The chemical problem at this site is to cover a largely helical surface where leucines, isoleucines and aromatic rings lie among charged side chains. A binder has to bury the greasy parts without stranding the charges. The target is a bacterial polymerase beta nucleotidyltransferase domain-containing protein, and the binder is an 88-residue, four-helix minibinder. All structures and effects on binding here are computed, and none has been tested experimentally.

Target sequence: MKNGIENRNILLKALKEVMEGEEGVLFAYLYGSYAYGVVHSESDIDVAVYLDPSDMKEYLKKEKKILSALIDKIHTDRIDLRILNVLPLLLQHHVLKEGIPILIKDEQGRIDFETRVMNRFFELKPYLDEYREMLFLRIKAGI

Starting binder: DLEELLKEAIDRVFLNEELSEIFEEALEVFREAKKSGESPSPSNSPAFRKFMSEAAEEILEAMKEVAGDDDEDLFKVLERFLEELEKQ

Modelled complex:
Amino acid sequence: MKNGIENRNILLKALKEVMEGEEGVLFAYLYGSYAYGVVHSESDIDVAVYLDPSDMKEYLKKEKKILSALIDKIHTDRIDLRILNVLPLLLQHHVLKEGIPILIKDEQGRIDFETRVMNRFFELKPYLDEYREMLFLRIKAGI
Amino acid sequence: DLEELLKEAIDRVFLNEELSEIFEEALEVFREAKKSGESPSPSNSPAFRKFMSEAAEEILEAMKEVAGDDDEDLFKVLERFLEELEKQ
Repeated sequence: MKNGIENRNILLKALKEVMEGEEGVLFAYLYGSYAYGVVHSESDIDVAVYLDPSDMKEYLKKEKKILSALIDKIHTDRIDLRILNVLPLLLQHHVLKEGIPILIKDEQGRIDFETRVMNRFFELKPYLDEYREMLFLRIKAGI
Repeated sequence: DLEELLKEAIDRVFLNEELSEIFEEALEVFREAKKSGESPSPSNSPAFRKFMSEAAEEILEAMKEVAGDDDEDLFKVLERFLEELEKQ
């Protein structure tokens, strides 16, 4: 293993430099295998950005711009960039729980967002647990 | 350990963006049924069956990723899992 933590820190620095240069990025996270797992040659770099609230047209415009800047900086197109503002709740929760901060320009905004996500997640958790159990039992019965 | 592989595969389904959207829609249908005085359960829910049907390939892919290529017994399990879901 060639210093997975050291390589992750080099990646985080490159990501931060790109995010600092992009207007409207309030905070961003690295998640997925590059944050916690074993990285292999087919792994994508999973990045989530939280933008100044706007409409979907503006989000898509900024997503394309940020992705292009990331590809130019890192020299790979194996990047999965997501707009945290509009992700499904379970993915928002996953990113906040497991992600490593790349950049935080708006700390109060981050705290407000995280609080809102956690409150909504805890409302859903009993139903999520029930669905997971039913999925497991149904699949196990078919095996 | 087949049960742990299956649990990991199920957890990965809930991280897929499209499947998470379908799940959240199914959950809202379930909530509305409870509000109207129905006695819904996930096992009897058409929304649950839709979620399972659309999740089958993602679950299979997740199990393959977790198990790696070296376990033929697991591949038999994955094939049976997919067949069972398609019967639903």

Each candidate is made from the template, the best design so far, and compared with it. Substitutions and helix numbers always refer to the binder, and the residues it touches belong to the target.

The first candidate changes isoleucine 59 to methionine in helix 3, where the original side chain only grazes the target's Ile139. Predicted affinity holds steady, and the template stays. Methionine does reach Ile139, but this contact apparently adds little.

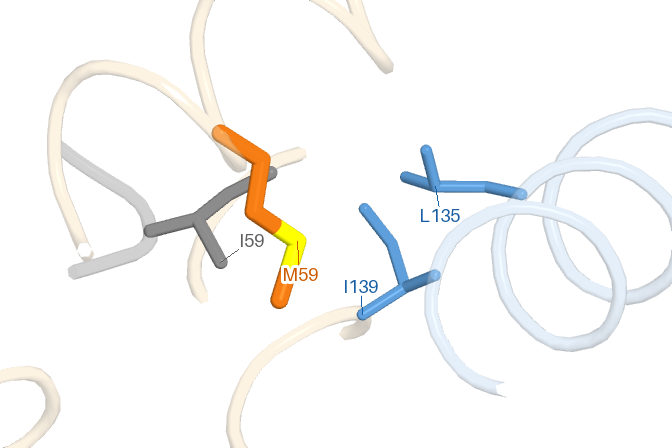
Isoleucine 59 to methionine beside Leu135 and Ile139, with the old side chain gray, the new one orange and target residues blue. Each close-up shows one of several predicted models, with close polar atoms joined by dashes; the text counts only contacts that most of the models share.

In helix 2, glutamate 21 to leucine replaces a residue resting on the target's Pro88. The prediction is level, so leucine is not kept. It rests on the same proline, suggesting that either side chain supplies enough nonpolar surface.

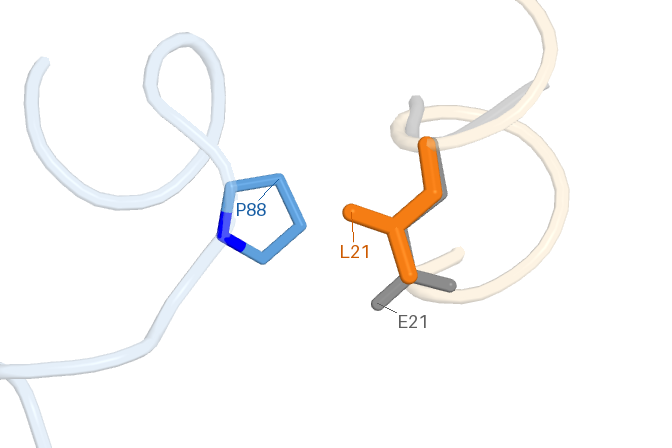
Glutamate 21 to leucine, with the target's Pro88.

Glutamate 17 to isoleucine comes paired with arginine 80 to tryptophan. The glutamate, in helix 2, forms a salt bridge with the target's Arg82 and lies against Pro88 and Leu91, while the arginine, in helix 4, brushes Gly142 and Ile143. This candidate is less likely to bind, by the model, and is dropped. It cannot be placed reliably on the target, leaving the cause unclear.

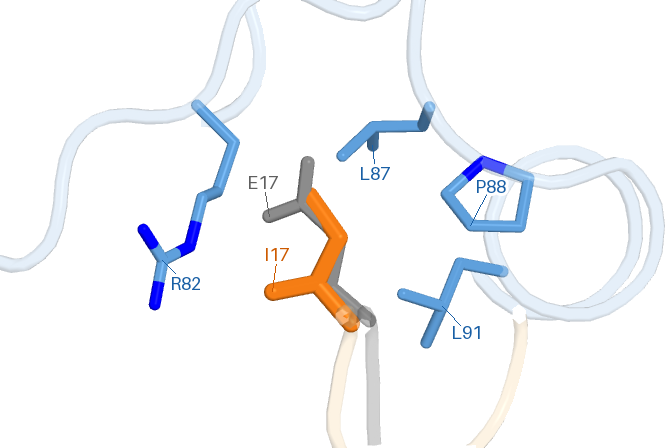
Glutamate 17 to isoleucine, with the target's Arg82, Leu87, Pro88 and Leu91.

The next candidate combines glutamate 28 to lysine, methionine 52 to threonine and valine 77 to alanine. The glutamate has no lasting partner, the methionine in helix 3 touches the target's Leu135, and the valine in helix 4 touches Ile143. Predicted affinity rises, and all three enter the template. The binder's Thr52 hydrogen-bonds to Tyr131, Ala77 still reaches Ile143, and Lys28 stays free. Pairing the tyrosine hydroxyl plausibly helps, though no substitution is tested alone.

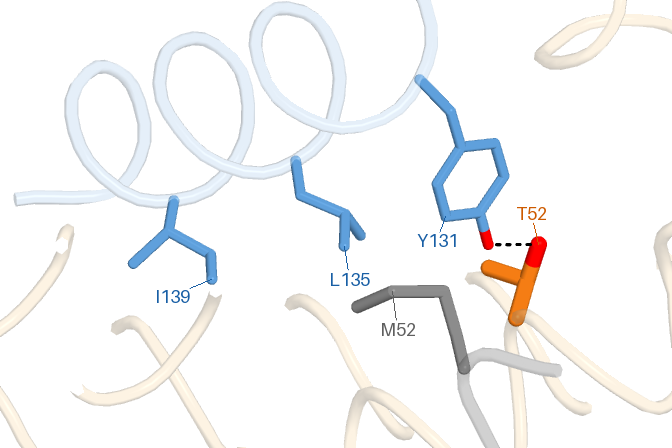
Methionine 52 to threonine, with the target's Tyr131, Leu135 and Ile139.

Leucine 15 to proline alters a helix 1 residue that leans on the target's His94. The candidate comes out far behind in the prediction and is discarded. No dependable pose emerges; proline probably gives up the leucine's packing and may also distort the helix.

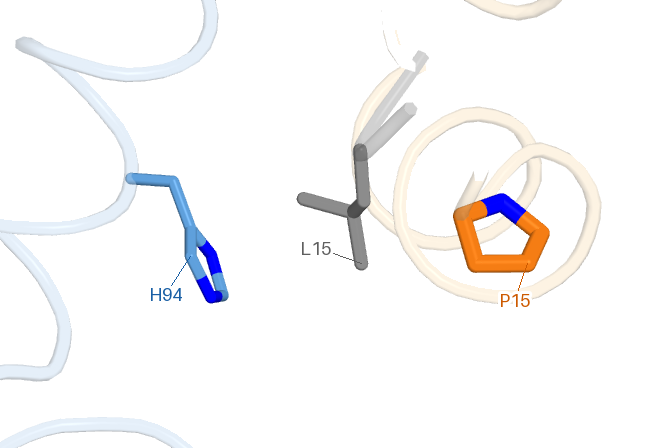
Leucine 15 to proline laid onto the earlier design's pose, with the target's His94.

Glutamate 3 to tryptophan, leucine 15 to phenylalanine and proline 40 to aspartate arrive together. The glutamate, in helix 1, touches the target's Phe136 and pairs with Lys140, the leucine meets His94, and the loop proline skims Glu130. Predicted affinity falls sharply, so none is retained. The binding mode is again uncertain. Position 15 may need leucine's shape, but the other substitutions could equally be responsible.

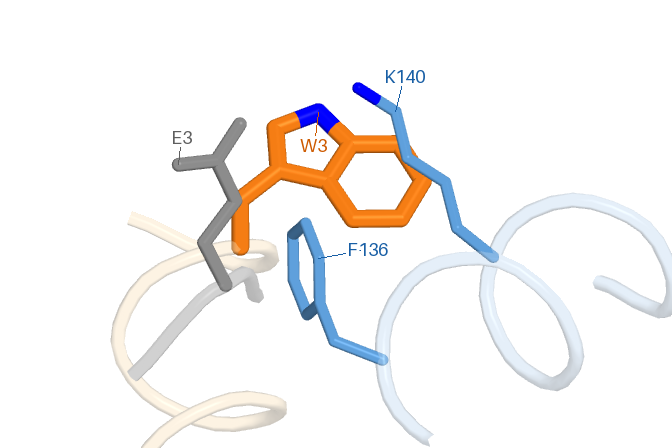
Glutamate 3 to tryptophan, with the target's Phe136 and Lys140.

Glutamate 17 to tryptophan revisits the residue that pairs with the target's Arg82 and covers Pro88 and Leu91. The model finds binding about as likely as before, and the template stands. The indole lies against all three and Leu87 as well, so broader packing seems to compensate for the salt bridge.

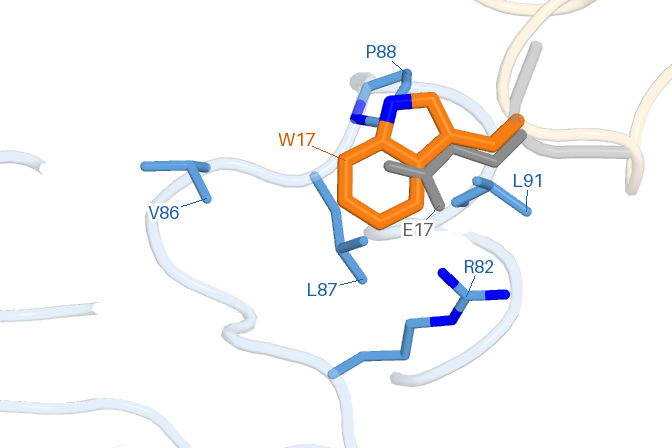
Glutamate 17 to tryptophan, with the target's Arg82, Val86, Leu87, Pro88 and Leu91.

Further along helix 2, phenylalanine 30 to serine replaces a ring that sits against the target's Tyr127. This candidate is much less likely to bind, by the model, and is rejected. Serine holds no steady contact, and the binder's Pro42 loses Glu130. The ring probably both covers the tyrosine and supports the nearby binder loop.

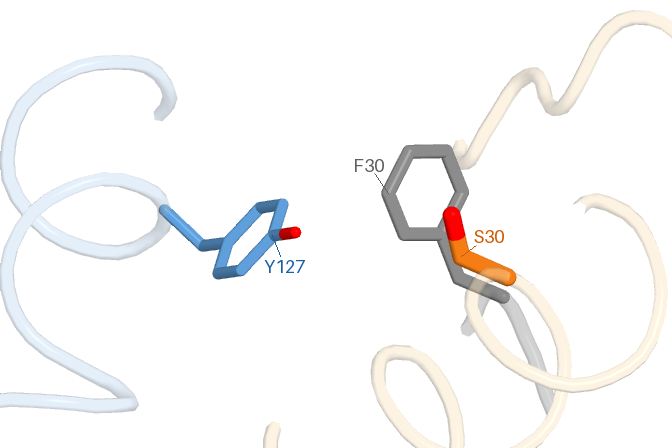
Phenylalanine 30 to serine, with the target's Tyr127.

One turn earlier, leucine 27 to methionine changes the residue touching the target's Leu124 and Tyr127. Predicted affinity hardly moves, and leucine stays. Methionine keeps both contacts, as one might expect of a similarly sized hydrophobe, while the binder's Lys34 gains a hydrogen bond to Tyr127.

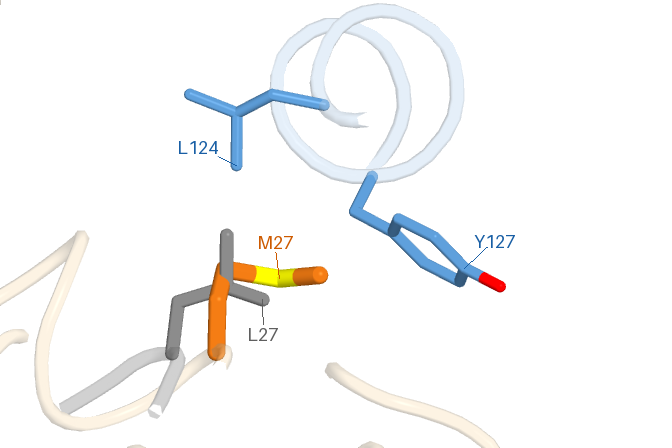
Leucine 27 to methionine, with the target's Leu124 and Tyr127.

Another candidate joins phenylalanine 23 to tyrosine, phenylalanine 51 to lysine and arginine 80 to isoleucine. The first ring, in helix 2, nestles among the target's Leu124, Leu128 and Tyr131; the second, in helix 3, also meets Tyr131; the arginine hydrogen-bonds to the Gly142 backbone. The combination lands far behind in the prediction and is set aside. The pose shifts, the binder's Tyr23 trades Tyr131 for Leu90, and Lys51 and Ile80 find no stable partners. Uncovering Tyr131 is a plausible cost, though the effects cannot be separated.

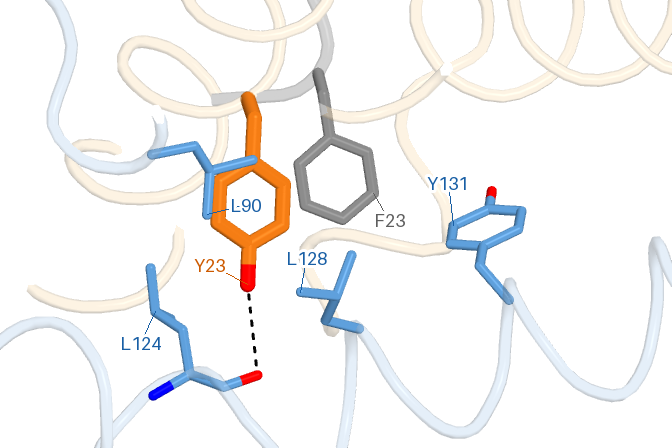
Phenylalanine 23 to tyrosine, with the target's Leu90, Leu124, Leu128 and Tyr131.

Serine 43 to glycine removes a loop side chain touching the target's Met134. The prediction is essentially unchanged, as is the template. Glycine scarcely reaches the methionine, so this contact appears to carry little weight.

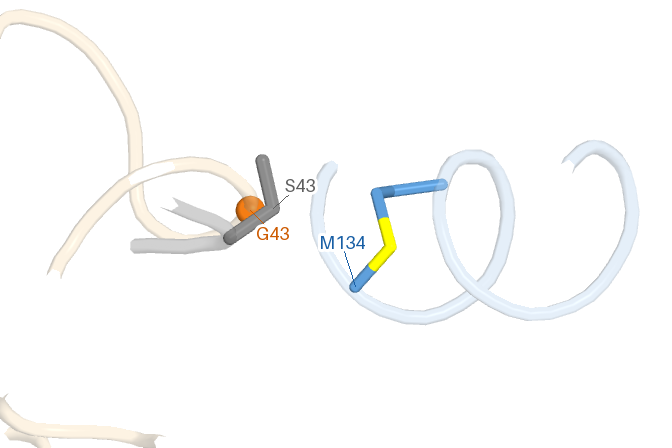
Serine 43 to glycine, with the target's Met134.

Glutamate 3 to glutamine is tried with arginine 31 to phenylalanine and alanine 77 to glycine. The glutamate engages the target's Phe136 and Lys140, the arginine in helix 2 grazes Glu123, and the alanine touches Ile143. The candidate draws level in the prediction and is not adopted. Glutamine keeps both neighbors without the salt bridge, and glycine nearly loses Ile143. The new ring meets Tyr127 while the binder's Leu27 leaves it, so gains and losses may cancel.

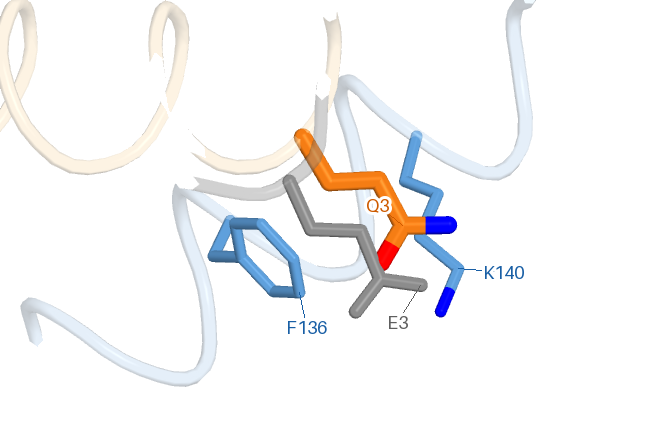
Glutamate 3 to glutamine, with the target's Phe136 and Lys140.

In helix 4, phenylalanine 81 to isoleucine changes a residue lying across the target's Leu135, Arg138 and Ile139. This candidate is more likely to bind, by the model, and becomes the template. Isoleucine touches Ile139 and Gly142. A more compact side chain may sit more comfortably against this end of the target helix.

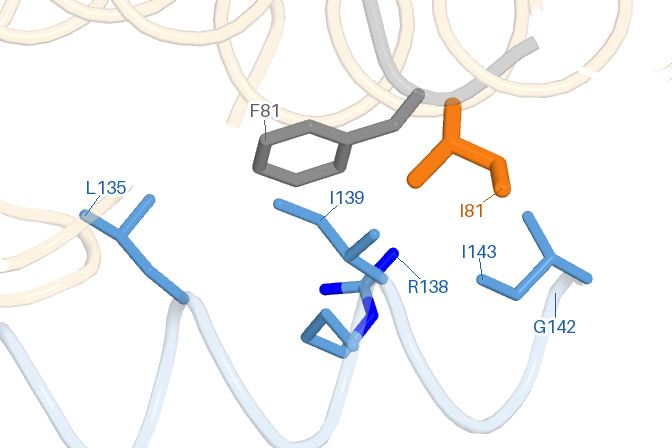
Phenylalanine 81 to isoleucine, with the target's Leu135, Arg138, Ile139, Gly142 and Ile143.

Isoleucine 81 to proline then alters that same contact with Ile139 and Gly142. Predicted affinity is about the same, and isoleucine remains. Proline keeps both partners, while the binder's Leu85 gains Leu135 and Ile139 and its Leu74 loses Ile143. Compactness may matter more here than exact shape.

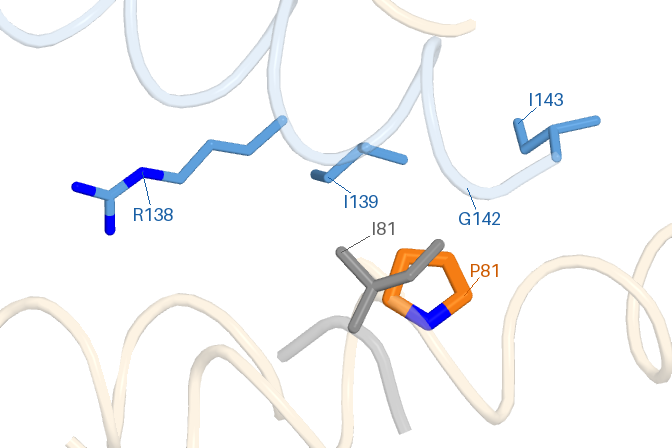
Isoleucine 81 to proline, with the target's Arg138, Ile139, Gly142 and Ile143.

Glutamate 3 to arginine reverses the charge that pairs with the target's Lys140 beside Phe136. The candidate comes out ahead in the prediction and takes over as template. Arginine still lies on Phe136 but forms its salt bridge with Glu133, and neighboring helix 1 contacts rearrange. The new pairing may seat the helix better.

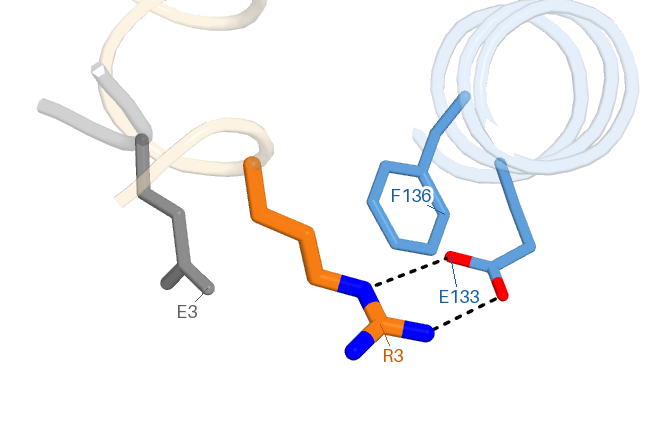
Glutamate 3 to arginine, with the old binder laid onto the new pose and the target's Glu133 and Phe136.

Leucine 74 to phenylalanine enlarges a helix 4 residue that only brushes the target's Ile139 and Ile143. Predicted affinity falls steeply, and the template is kept. The ring finds no consistent partner, the pose moves, and the binder's Asp11 loses its salt bridge to Lys97. The bulk may disturb the binder's own packing, since direct contacts explain little.

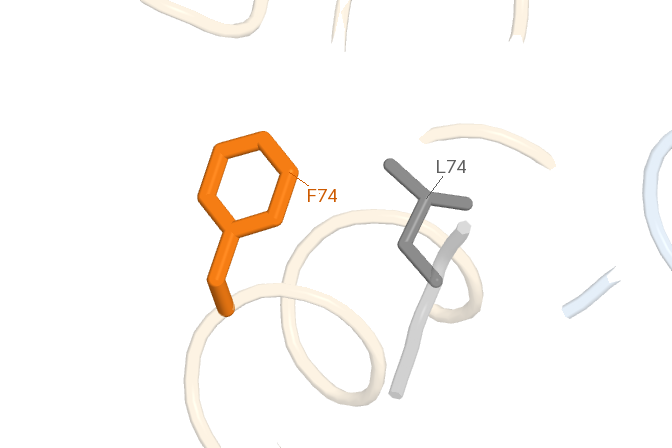
Leucine 74 to phenylalanine, with the old binder laid onto the new pose.

Leucine 27 to tryptophan is combined with arginine 80 to isoleucine. The leucine covers the target's Leu124 and Tyr127, and the arginine just reaches Gly142. The pair comes out behind in the prediction and is abandoned. Tryptophan keeps Leu124 but leaves Tyr127 and hydrogen-bonds to Glu123, while isoleucine has no steady partner. The pose shifts, costing the binder's Arg3 both Glu133 and Phe136. The indole may be too large, although replacing Arg80 could also contribute.

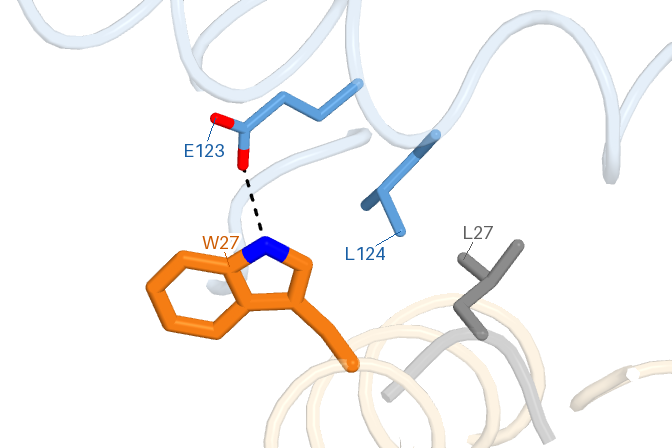
Leucine 27 to tryptophan, with the old binder laid onto the new pose and the target's Glu123 and Leu124.

Glutamate 17 to proline accompanies phenylalanine 30 to tyrosine. Here the glutamate pairs with the target's Arg82 and touches Pro88, and the ring lies on Tyr127 and Glu130. Predicted affinity rises, and both substitutions are kept. Proline sits against Arg82, Pro88 and Leu91, near the start of helix 2, where its rigid backbone is readily accommodated. Tyrosine preserves the ring's contacts and adds a hydrogen bond to Glu130. Either or both could account for the gain.

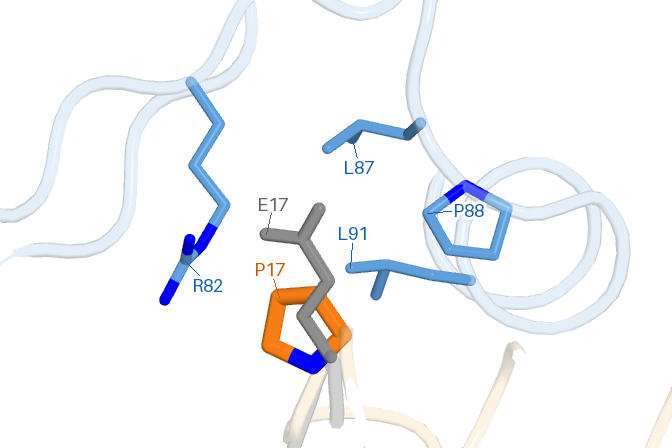
Glutamate 17 to proline, with the target's Arg82, Leu87, Pro88 and Leu91.

That candidate is the best overall, far ahead of the starting binder in the prediction and with a confidently modeled interface. It carries Arg3, Pro17, Lys28, Tyr30, Thr52, Ala77 and Ile81.

Final binder: DLRELLKEAIDRVFLNPELSEIFEEALKVYREAKKSGESPSPSNSPAFRKFTSEAAEEILEAMKEVAGDDDEDLFKALERILEELEKQ

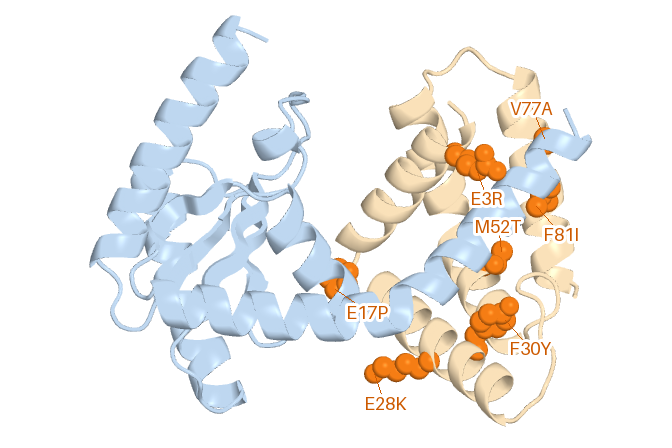
The whole final complex, with the target pale blue, the binder pale orange and side chains that differ from the start as orange spheres.

For this target, the predictions favor a hydrophobic center with polar partners around it. The binder's Phe14 and Phe23 cover the target's Leu90 and Leu128, its Leu15 meets His94, and its Phe48, Phe51 and hydrogen-bonding Thr52 surround Tyr131. Against the target's Tyr127, the model prefers an aromatic ring at binder position 30 and a medium-sized hydrophobe at 27. Near the target's Ile139, it favors the binder's Leu74 and a compact nonpolar residue at 81. At the edges, arginine at binder position 3 suits the target's Glu133, while position 17 accepts several chemistries beside Pro88.

The predictions argue against shrinking position 30 to serine, putting proline at 15 or enlarging 74 to phenylalanine. Tryptophan at 27, lysine at 51 and hydrophobic replacements for the binder's Arg80 also deserve caution, though each appears only alongside other substitutions.